# Reading a helical minibinder against a DUF3168 domain protein, one replacement at a time

The residue to look at first on this target is a phenylalanine on a strand, the only strand residue in a site otherwise built from helices and loops. The target is a DUF3168 domain-containing protein from Alphaproteobacteria, and the chain used here may be just one domain of it. The binder is a 94-residue helical minibinder. Both the structures and the binding outcomes below were computed, not measured, and any of them could be wrong.

Target sequence: MPSIQTTDWLALKSRIDTLVTNPAMTKFEPGDILTPPTDANGPAPYILLSDVTNEPVRVGLSARPVVGVDHIRSGTLMLAVQWPIARAVTHAQLREIAGQIAAHFPADTCMNFGQSRLRTTRDADAMQDYVDGAYRVAVVRVFWSSI

Starting binder sequence: MSDEEEVRIFKEASRKIQKAIYAPKDASEKTVEEIKRLLELLGNDYLFNLLEQLLAGIKSGYDKPGVKEIFFFIIRELKRNGIDVSDIERRYRQ

Modelled complex:
Amino acid sequence: MPSIQTTDWLALKSRIDTLVTNPAMTKFEPGDILTPPTDANGPAPYILLSDVTNEPVRVGLSARPVVGVDHIRSGTLMLAVQWPIARAVTHAQLREIAGQIAAHFPADTCMNFGQSRLRTTRDADAMQDYVDGAYRVAVVRVFWSSI
Amino acid sequence: MSDEEEVRIFKEASRKIQKAIYAPKDASEKTVEEIKRLLELLGNDYLFNLLEQLLAGIKSGYDKPGVKEIFFFIIRELKRNGIDVSDIERRYRQ
Repeated sequence: MPSIQTTDWLALKSRIDTLVTNPAMTKFEPGDILTPPTDANGPAPYILLSDVTNEPVRVGLSARPVVGVDHIRSGTLMLAVQWPIARAVTHAQLREIAGQIAAHFPADTCMNFGQSRLRTTRDADAMQDYVDGAYRVAVVRVFWSSI
Repeated sequence: MSDEEEVRIFKEASRKIQKAIYAPKDASEKTVEEIKRLLELLGNDYLFNLLEQLLAGIKSGYDKPGVKEIFFFIIRELKRNGIDVSDIERRYRQ
């Protein structure tokens, strides 16, 4: 059995891997050697993943469901749509894509793998898009904790 | 096999499966067989995760024959291992 930190990531990945956007986009994991994708029309849009935090949180006696367990874990998952500025997109179109992503992670979504039992703690945050280098970026933040 | 190696194999299989789902052309027989060889090394939790990936793609219209072949290969592997996949099969037919 992999470590709890590994199975937490795999639980998040299991939910991420069922996400299908329109248009479909390649997803890059943290630590991937990233060569930005291209197609016949030049640079192509993609999604960059990061699990920003996974931290233990000490909980009170009322939140101690199993003997010897006195911590939960919580964290943030970021899904960053990277849309090339050279490829036309409107703000409304990019908002729609971010909305599709956010809708895939509604509050109280269970995400499981091996020993890991995670849930989203609130609806995902579809953040304001901005320009960074050659890309317009729309980030969706997903907030989760262990059960 | 070590836990770390199994995770590495899972990540490779997942990457190949995602490529097969979204590629414009159907996966070759060689590619499907490469994926099957990776799948034969994976435990049931990993296989079930990959099955969910394939189902999501298929239900979204990415239902090329190679993708479906991999889907049903995993179904057969899980059934052989005594894992209940009836909910997945029902969702596939809807």

That phenylalanine is Phe113 of the target. In the starting model, the binder's Asp45 and Tyr46, neighbors on its third helix, both lay against it. The same helix ran on past the target's Ser14, Asp17, Thr18 and Val20. The binder's first helix covered the target's N-terminus (Met1 and Pro2), then Leu10 and Lys13, and Lys11 of the binder formed a salt bridge with the target's Glu29. Each variant below was built on the best design so far and compared with it.

## Asp3→Glu

Asp3 sat near the start of the binder's first helix. Its side chain hydrogen-bonded to the backbone of the target's Met1 and rested against Met1 and Pro2. The replacement kept the negative charge and made the side chain one carbon longer.

Re: Asp3→Glu on this binder — predicted to bind the target more loosely. The starting design remained the best so far. The model did not place Glu3 reliably, so its new contacts can't be read. Since the charge was unchanged, the likelier problem was the extra length in a spot that had suited a shorter acid.

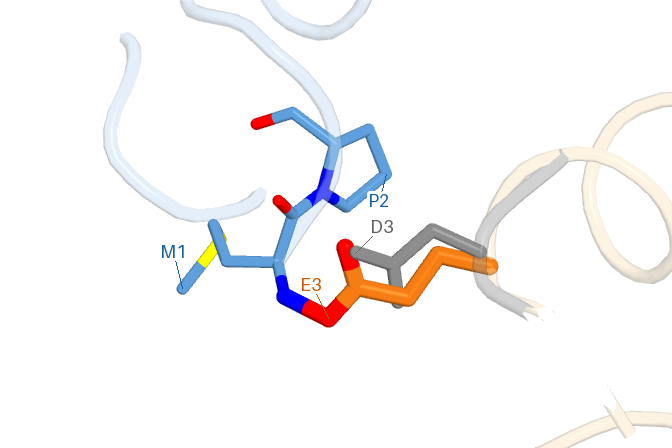
Close-up of Asp3→Glu, with the old side chain in gray, the new one in orange and the target's Met1 and Pro2 in blue. In every panel, a dashed line is a polar contact in that particular model; the discussion ignores those that don't recur across predictions.

## Asp45→Ala

Asp45, on the binder's third helix, packed against the target's Phe113. Alanine is comfortable in a helix, but it removed the carboxylate and most of the side chain.

Asp45→Ala — predicted call: worse. The starting design was kept. No trustworthy placement came out for Ala45. A plausible reading is that the small methyl group left Phe113 less well covered than the aspartate had.

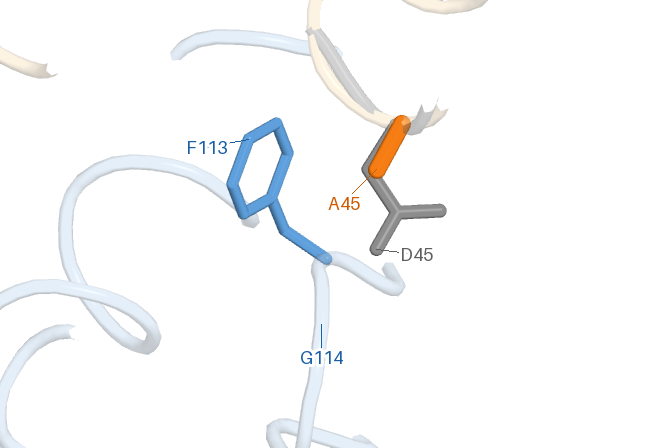
Close-up of Asp45→Ala laid onto the earlier design's pose, with the target's Phe113 and Gly114.

## Asp3→Ser with Tyr22→Arg

This variant carried two replacements on the first helix. Asp3 again gave up its place at Met1 and Pro2, this time to a short, uncharged serine. Tyr22, further along the helix, had packed on the target's Ala24, and a long, positively charged arginine took over there.

Following Asp3→Ser and Tyr22→Arg, binding to the target was predicted to be reduced. Neither change was carried forward. Neither new side chain was positioned with confidence. Losing an acid at one end and an aromatic ring at the other could each have hurt, and this pair can't say which mattered more.

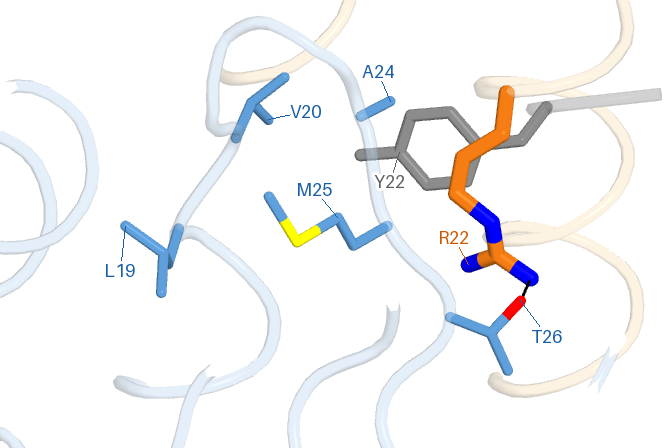
Close-up of Tyr22→Arg, with the target's Leu19, Val20, Ala24, Met25 and Thr26.

## Tyr46→Leu

Tyr46 sits right beside Asp45 on the third helix. Its ring bridged two target residues, Leu10 and Phe113. Leucine kept the position greasy but dropped both the aromatic ring and the hydroxyl.

Re: Tyr46→Leu on this binder — expected to bind the target more loosely. The starting design still stood. The contacts of Leu46 were not resolved reliably. Leucine is hydrophobic too, so the loss probably came from giving up the broad, flat ring that had reached both target residues.

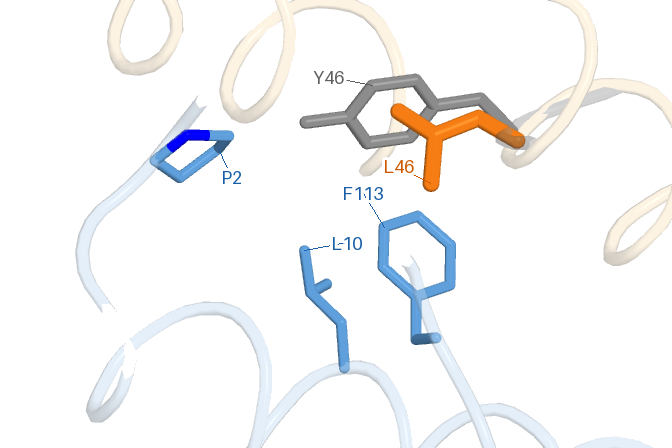
Close-up of Tyr46→Leu laid onto the earlier design's pose, with the target's Pro2, Leu10 and Phe113.

## Phe10→Ile

Phe10, on the first helix, also used a ring, in this case against the target's Leu10 and Lys13. Isoleucine is hydrophobic as well, but smaller, and branched instead of flat.

Phe10→Ile — predicted call: worse. Nothing was carried forward. Ile10 had no dependable placement in the model. The simplest inference is that a smaller, non-aromatic side chain covered less of Leu10 and of the lysine beside it.

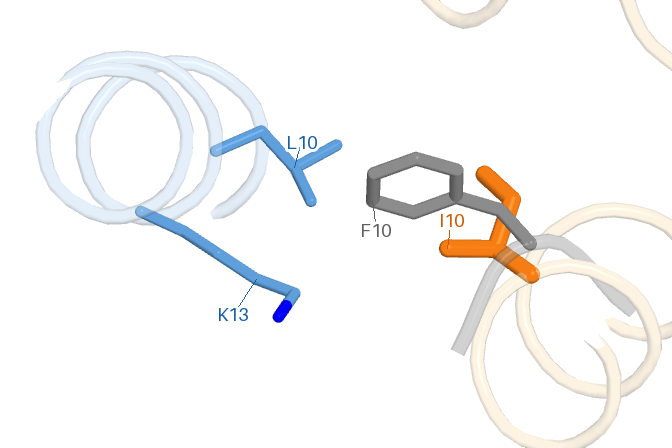
Close-up of Phe10→Ile laid onto the earlier design's pose, with the target's Leu10 and Lys13.

## Asp45→Leu with Tyr46→Leu

Here both neighbors facing Phe113 changed together. Asp45 had packed on Phe113 alone, and Tyr46 on Leu10 and Phe113. Two leucines made this stretch of the third helix more hydrophobic, at the cost of one charge and one ring.

Following Asp45→Leu and Tyr46→Leu, binding to the target was predicted to be reduced. The starting design stayed in place. The model settled on no confident position for either leucine. Extra greasiness next to Phe113 evidently did not make up for what was removed, at least in the computation, though the pair doesn't show how much each change contributed.

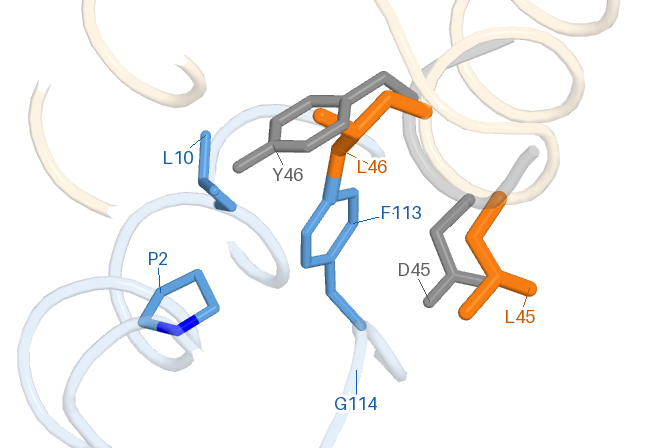
Close-up of Tyr46→Leu and Asp45→Leu, with the target's Pro2, Leu10, Phe113 and Gly114.

## Asp3→Val with Asp45→His

This variant touched both helices. Asp3, with its hydrogen bond to the backbone of Met1, became a valine, which has no polar group in its side chain. Asp45, against Phe113, became a histidine, which is larger and has an aromatic ring.

Re: Asp3→Val and Asp45→His on this binder — modelled as binding the target more loosely. Both were dropped. The new contacts were again too uncertain to interpret. Valine could not have kept the side-chain hydrogen bond to Met1, which is one likely cost, but the share belonging to His45 can't be separated out.

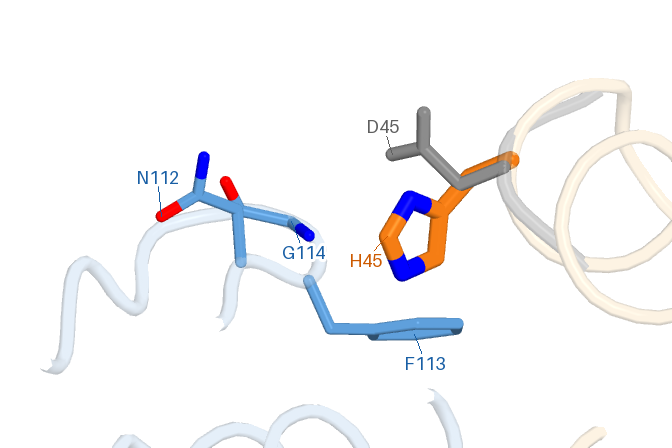
Close-up of Asp45→His laid onto the earlier design's pose, with the target's Asn112, Phe113 and Gly114.

## Ser60→His

Ser60 lies toward the far end of the third helix, where it packed on the target's Val20. The replacement put a much larger, ring-bearing side chain in the same place.

Ser60→His — predicted call: better. This became the best design so far, and His60 was carried into the variants that follow. His60 still packed on Val20, so the partner did not change. The gain probably came from a bigger side chain covering more of that valine than the small serine could.

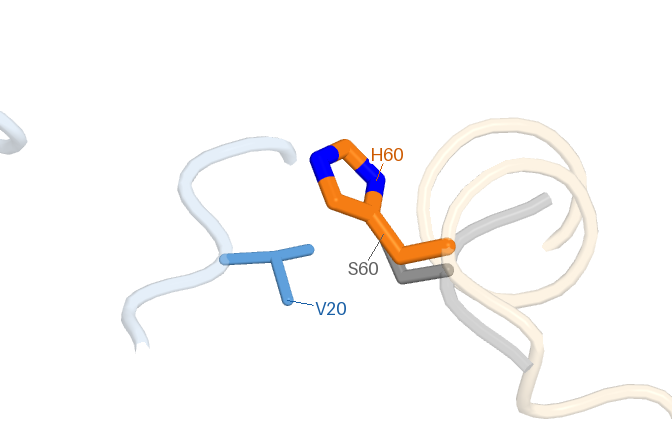
Close-up of Ser60→His, with the target's Val20.

## Tyr46→Lys

With His60 in place, Tyr46 was changed again. It still packed on the target's Leu10 and Phe113, and this time a flexible, positively charged lysine replaced it.

Following Tyr46→Lys, binding to the target was predicted to be strongly reduced. The Ser60→His design was kept. Lys46 was not placed with any confidence. A charged group facing two hydrophobic target residues is a poor match, which is the likely reason for so large a drop.

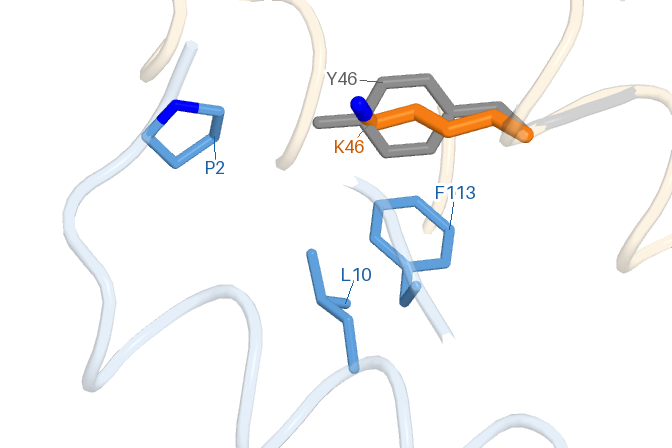
Close-up of Tyr46→Lys laid onto the earlier design's pose, with the target's Pro2, Leu10 and Phe113.

## Glu52→Pro

Glu52 sits in the middle of the third helix and made only marginal contact with the target's Thr18. Judged by contacts alone, little was at stake.

Re: Glu52→Pro on this binder — predicted to bind the target far more loosely. The best design so far was unchanged. No reliable pose emerged for Pro52. The cause was probably the helix itself, since proline lacks the backbone N–H that a helix uses to hold its shape, and this helix carried many of the binder's contacts.

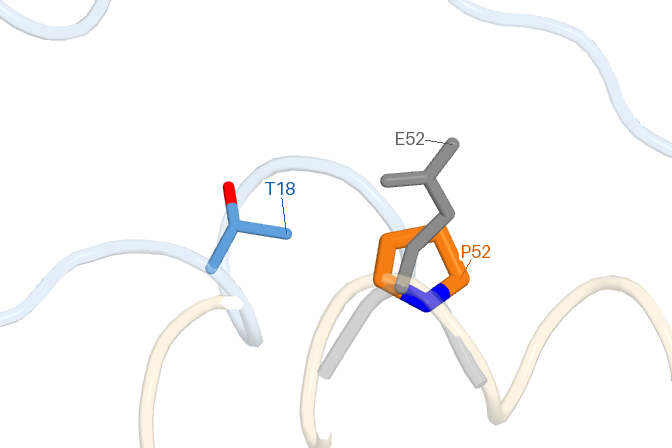
Close-up of Glu52→Pro, with the target's Thr18.

## Val7→Leu

Val7 is on the first helix, between Asp3 and Phe10, where it lightly brushed the target's Pro2, Thr6 and Leu10. Leucine is just one carbon larger and equally hydrophobic.

Val7→Leu — predicted call: much worse. The replacement was not kept. Leu7 had no confident placement either. Polarity hardly changed, so size or shape is the natural suspect: there may have been no room for the extra carbon. The light contacts of Val7 don't by themselves explain a drop this large.

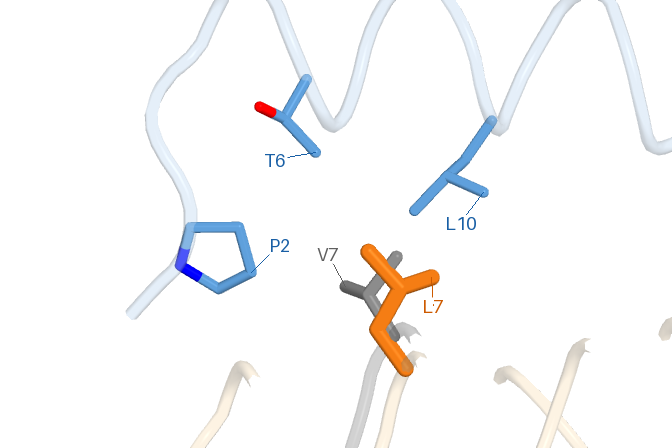
Close-up of Val7→Leu, with the target's Pro2, Thr6 and Leu10.

## Pro24→Glu with Asn49→Ile

Pro24 sits in the loop after the first helix and had no steady contact with the target. Asn49, on the third helix, packed on the target's Ser14. The variant put a charged glutamate in the loop and a hydrophobic isoleucine on the helix.

Following Pro24→Glu and Asn49→Ile, binding to the target was predicted to be greatly enhanced. Both were carried forward alongside His60. Ile49 kept Ser14 and added Phe113, a sensible partner for a hydrophobic side chain. Glu24 still had no steady contact. Elsewhere, the binder's Gln18 now packed on Thr26 and hydrogen-bonded through its side chain to the backbone of Lys27, and Tyr62 gained contact with Val20, while Gln53 lost a hydrogen bond to Asp17. Ile49 is the easier of the two to connect with the gain, but neither replacement was tested alone.

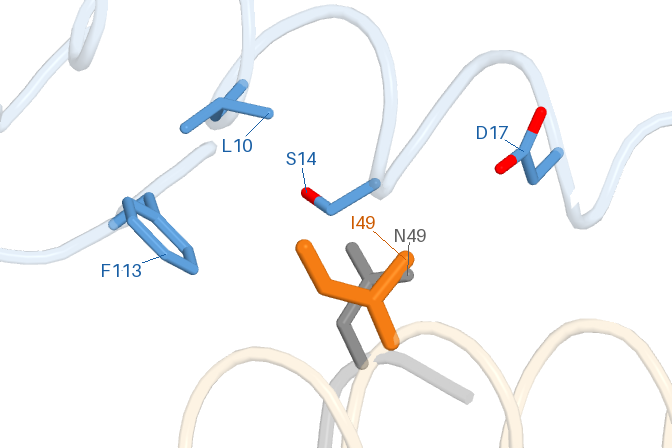
Close-up of Asn49→Ile, with the target's Leu10, Ser14, Asp17 and Phe113.

## Ser14→Tyr with Gln18→His

Both positions are on the binder's first helix. Its Ser14 hydrogen-bonded to the target's Lys13 and Asp17, and its Gln18 held the contacts with Thr26 and the backbone of Lys27. Two larger, ring-bearing side chains replaced them.

Re: Ser14→Tyr and Gln18→His on this binder — expected to bind the target far more loosely. The best design so far kept its serine and glutamine. Neither new residue was modelled with confidence. Bulky tyrosine in place of a small serine may have crowded the helix against the target, though the pair leaves the blame undivided.

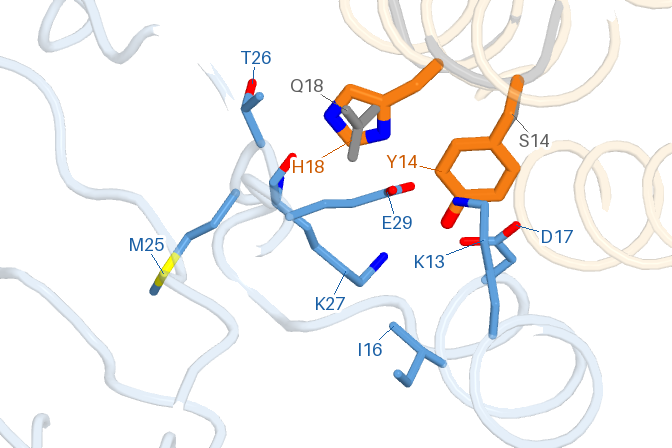
Close-up of Gln18→His and Ser14→Tyr laid onto the earlier design's pose, with the target's Lys13, Ile16, Asp17, Met25, Thr26, Lys27 and Glu29.

## Ile83→Val

Ile83 is in a loop and had no steady contact with the target. Valine is the same kind of side chain, one carbon smaller.

Ile83→Val — predicted call: about the same. The best design so far was left as it was. Val83 made no steady contact either. A mild change away from the interface gave the model little reason to shift its estimate.

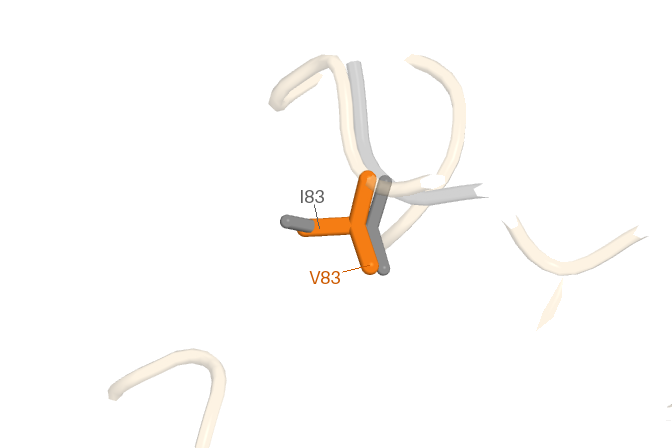
Close-up of Ile83→Val, where no target residue is close enough to be drawn.

## Gln53→Met with Tyr62→Leu

Gln53, on the third helix, packed on the target's Asp17. Tyr62, in the loop just after that helix, packed on Val20 and Ala24. Methionine and leucine replaced a polar side chain and an aromatic one.

Following Gln53→Met and Tyr62→Leu, binding to the target was predicted to be much reduced. Neither was kept. The binder sat differently on the target, with Met53 against Thr18 and Val20, and Leu62 against Asn22. The contacts with Asp17 and Ala24 at these positions were gone. Leucine beside a polar asparagine looks like a weak exchange for tyrosine on Val20 and Ala24, but with both residues changed and the pose shifted, that stays tentative.

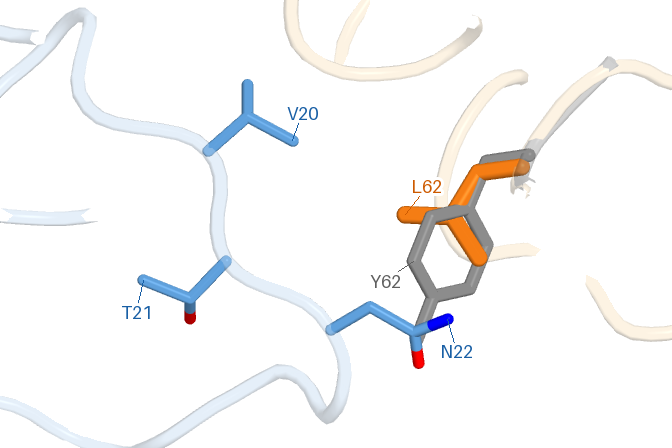
Close-up of Tyr62→Leu, with the old binder laid onto the new pose and the target's Val20, Thr21 and Asn22.

## Asp45→Gly

Asp45 still packed on the target's Phe113, now with Ile49 on the same phenylalanine. Glycine removed the side chain altogether.

Re: Asp45→Gly on this binder — predicted to bind the target far more loosely. The best design so far was not displaced. Gly45 had no dependable pose. Glycine offers no side chain to cover Phe113 and also loosens a helix, so either effect could have contributed.

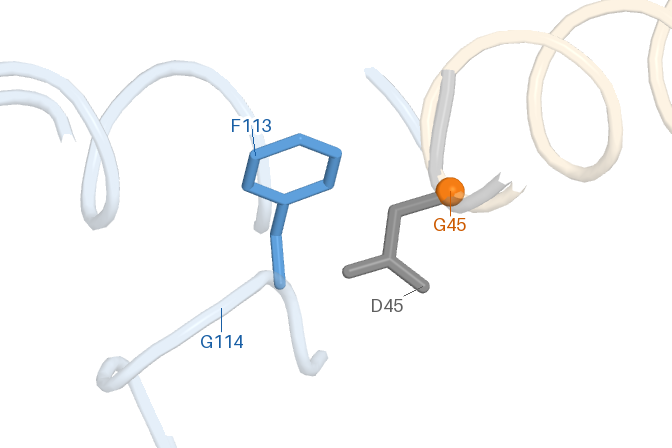
Close-up of Asp45→Gly laid onto the earlier design's pose, with the target's Phe113 and Gly114.

## The design that came out on top

The overall best was the starting binder with Ser60→His, Pro24→Glu and Asn49→Ile. It was predicted to bind far more tightly than the start, and its interface was modelled with confidence. In that model, Lys11 formed salt bridges with both Glu29 and Asp32 of the target.

Final binder sequence: MSDEEEVRIFKEASRKIQKAIYAEKDASEKTVEEIKRLLELLGNDYLFILLEQLLAGIKHGYDKPGVKEIFFFIIRELKRNGIDVSDIERRYRQ

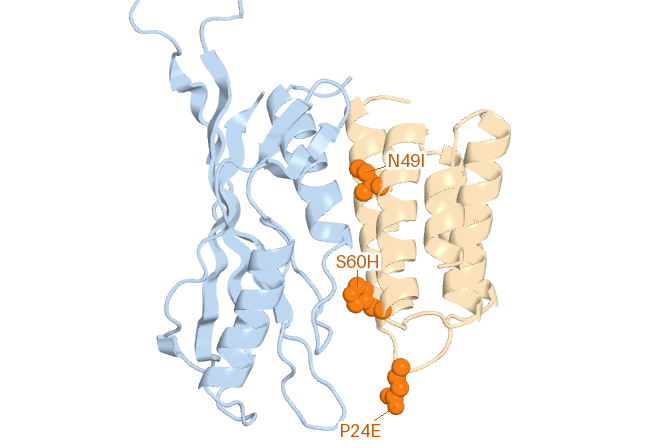
The whole final complex, with the target in pale blue, the binder in pale orange and the side chains that differ from the start as orange spheres.

## What this target wants from a binder

The predictions favored a binder that covers Phe113 and Leu10 with the right shapes, not simply with more grease. Tyrosine at binder position 46 did better than leucine or lysine, and phenylalanine at 10 did better than isoleucine, so both places seem to want an aromatic ring. At 45, aspartate was favored over alanine and glycine; histidine and leucine also lost there, but only alongside other changes.

Near the target's N-terminus, position 3 favored aspartate. Glutamate was worse alone, while serine and valine were worse in pairs. Position 7 favored valine over the slightly larger leucine.

Along the third helix, histidine at 60 was favored over serine against Val20. Isoleucine at 49 looks promising against Phe113, though it arrived together with Glu24. Serine at 14, glutamine at 18 and 53, and tyrosine at 22 and 62 are best left alone for now, since they were only changed in pairs that lost. Lys11, facing the target's acidic Glu29 and Asp32, was never varied, but a positive charge makes sense there.

The things to avoid, as far as the predictions go, are proline within the third helix, a charge in place of Tyr46, and extra bulk at tight spots on the first helix. Position 83, away from the interface, tolerated a mild change without any predicted benefit.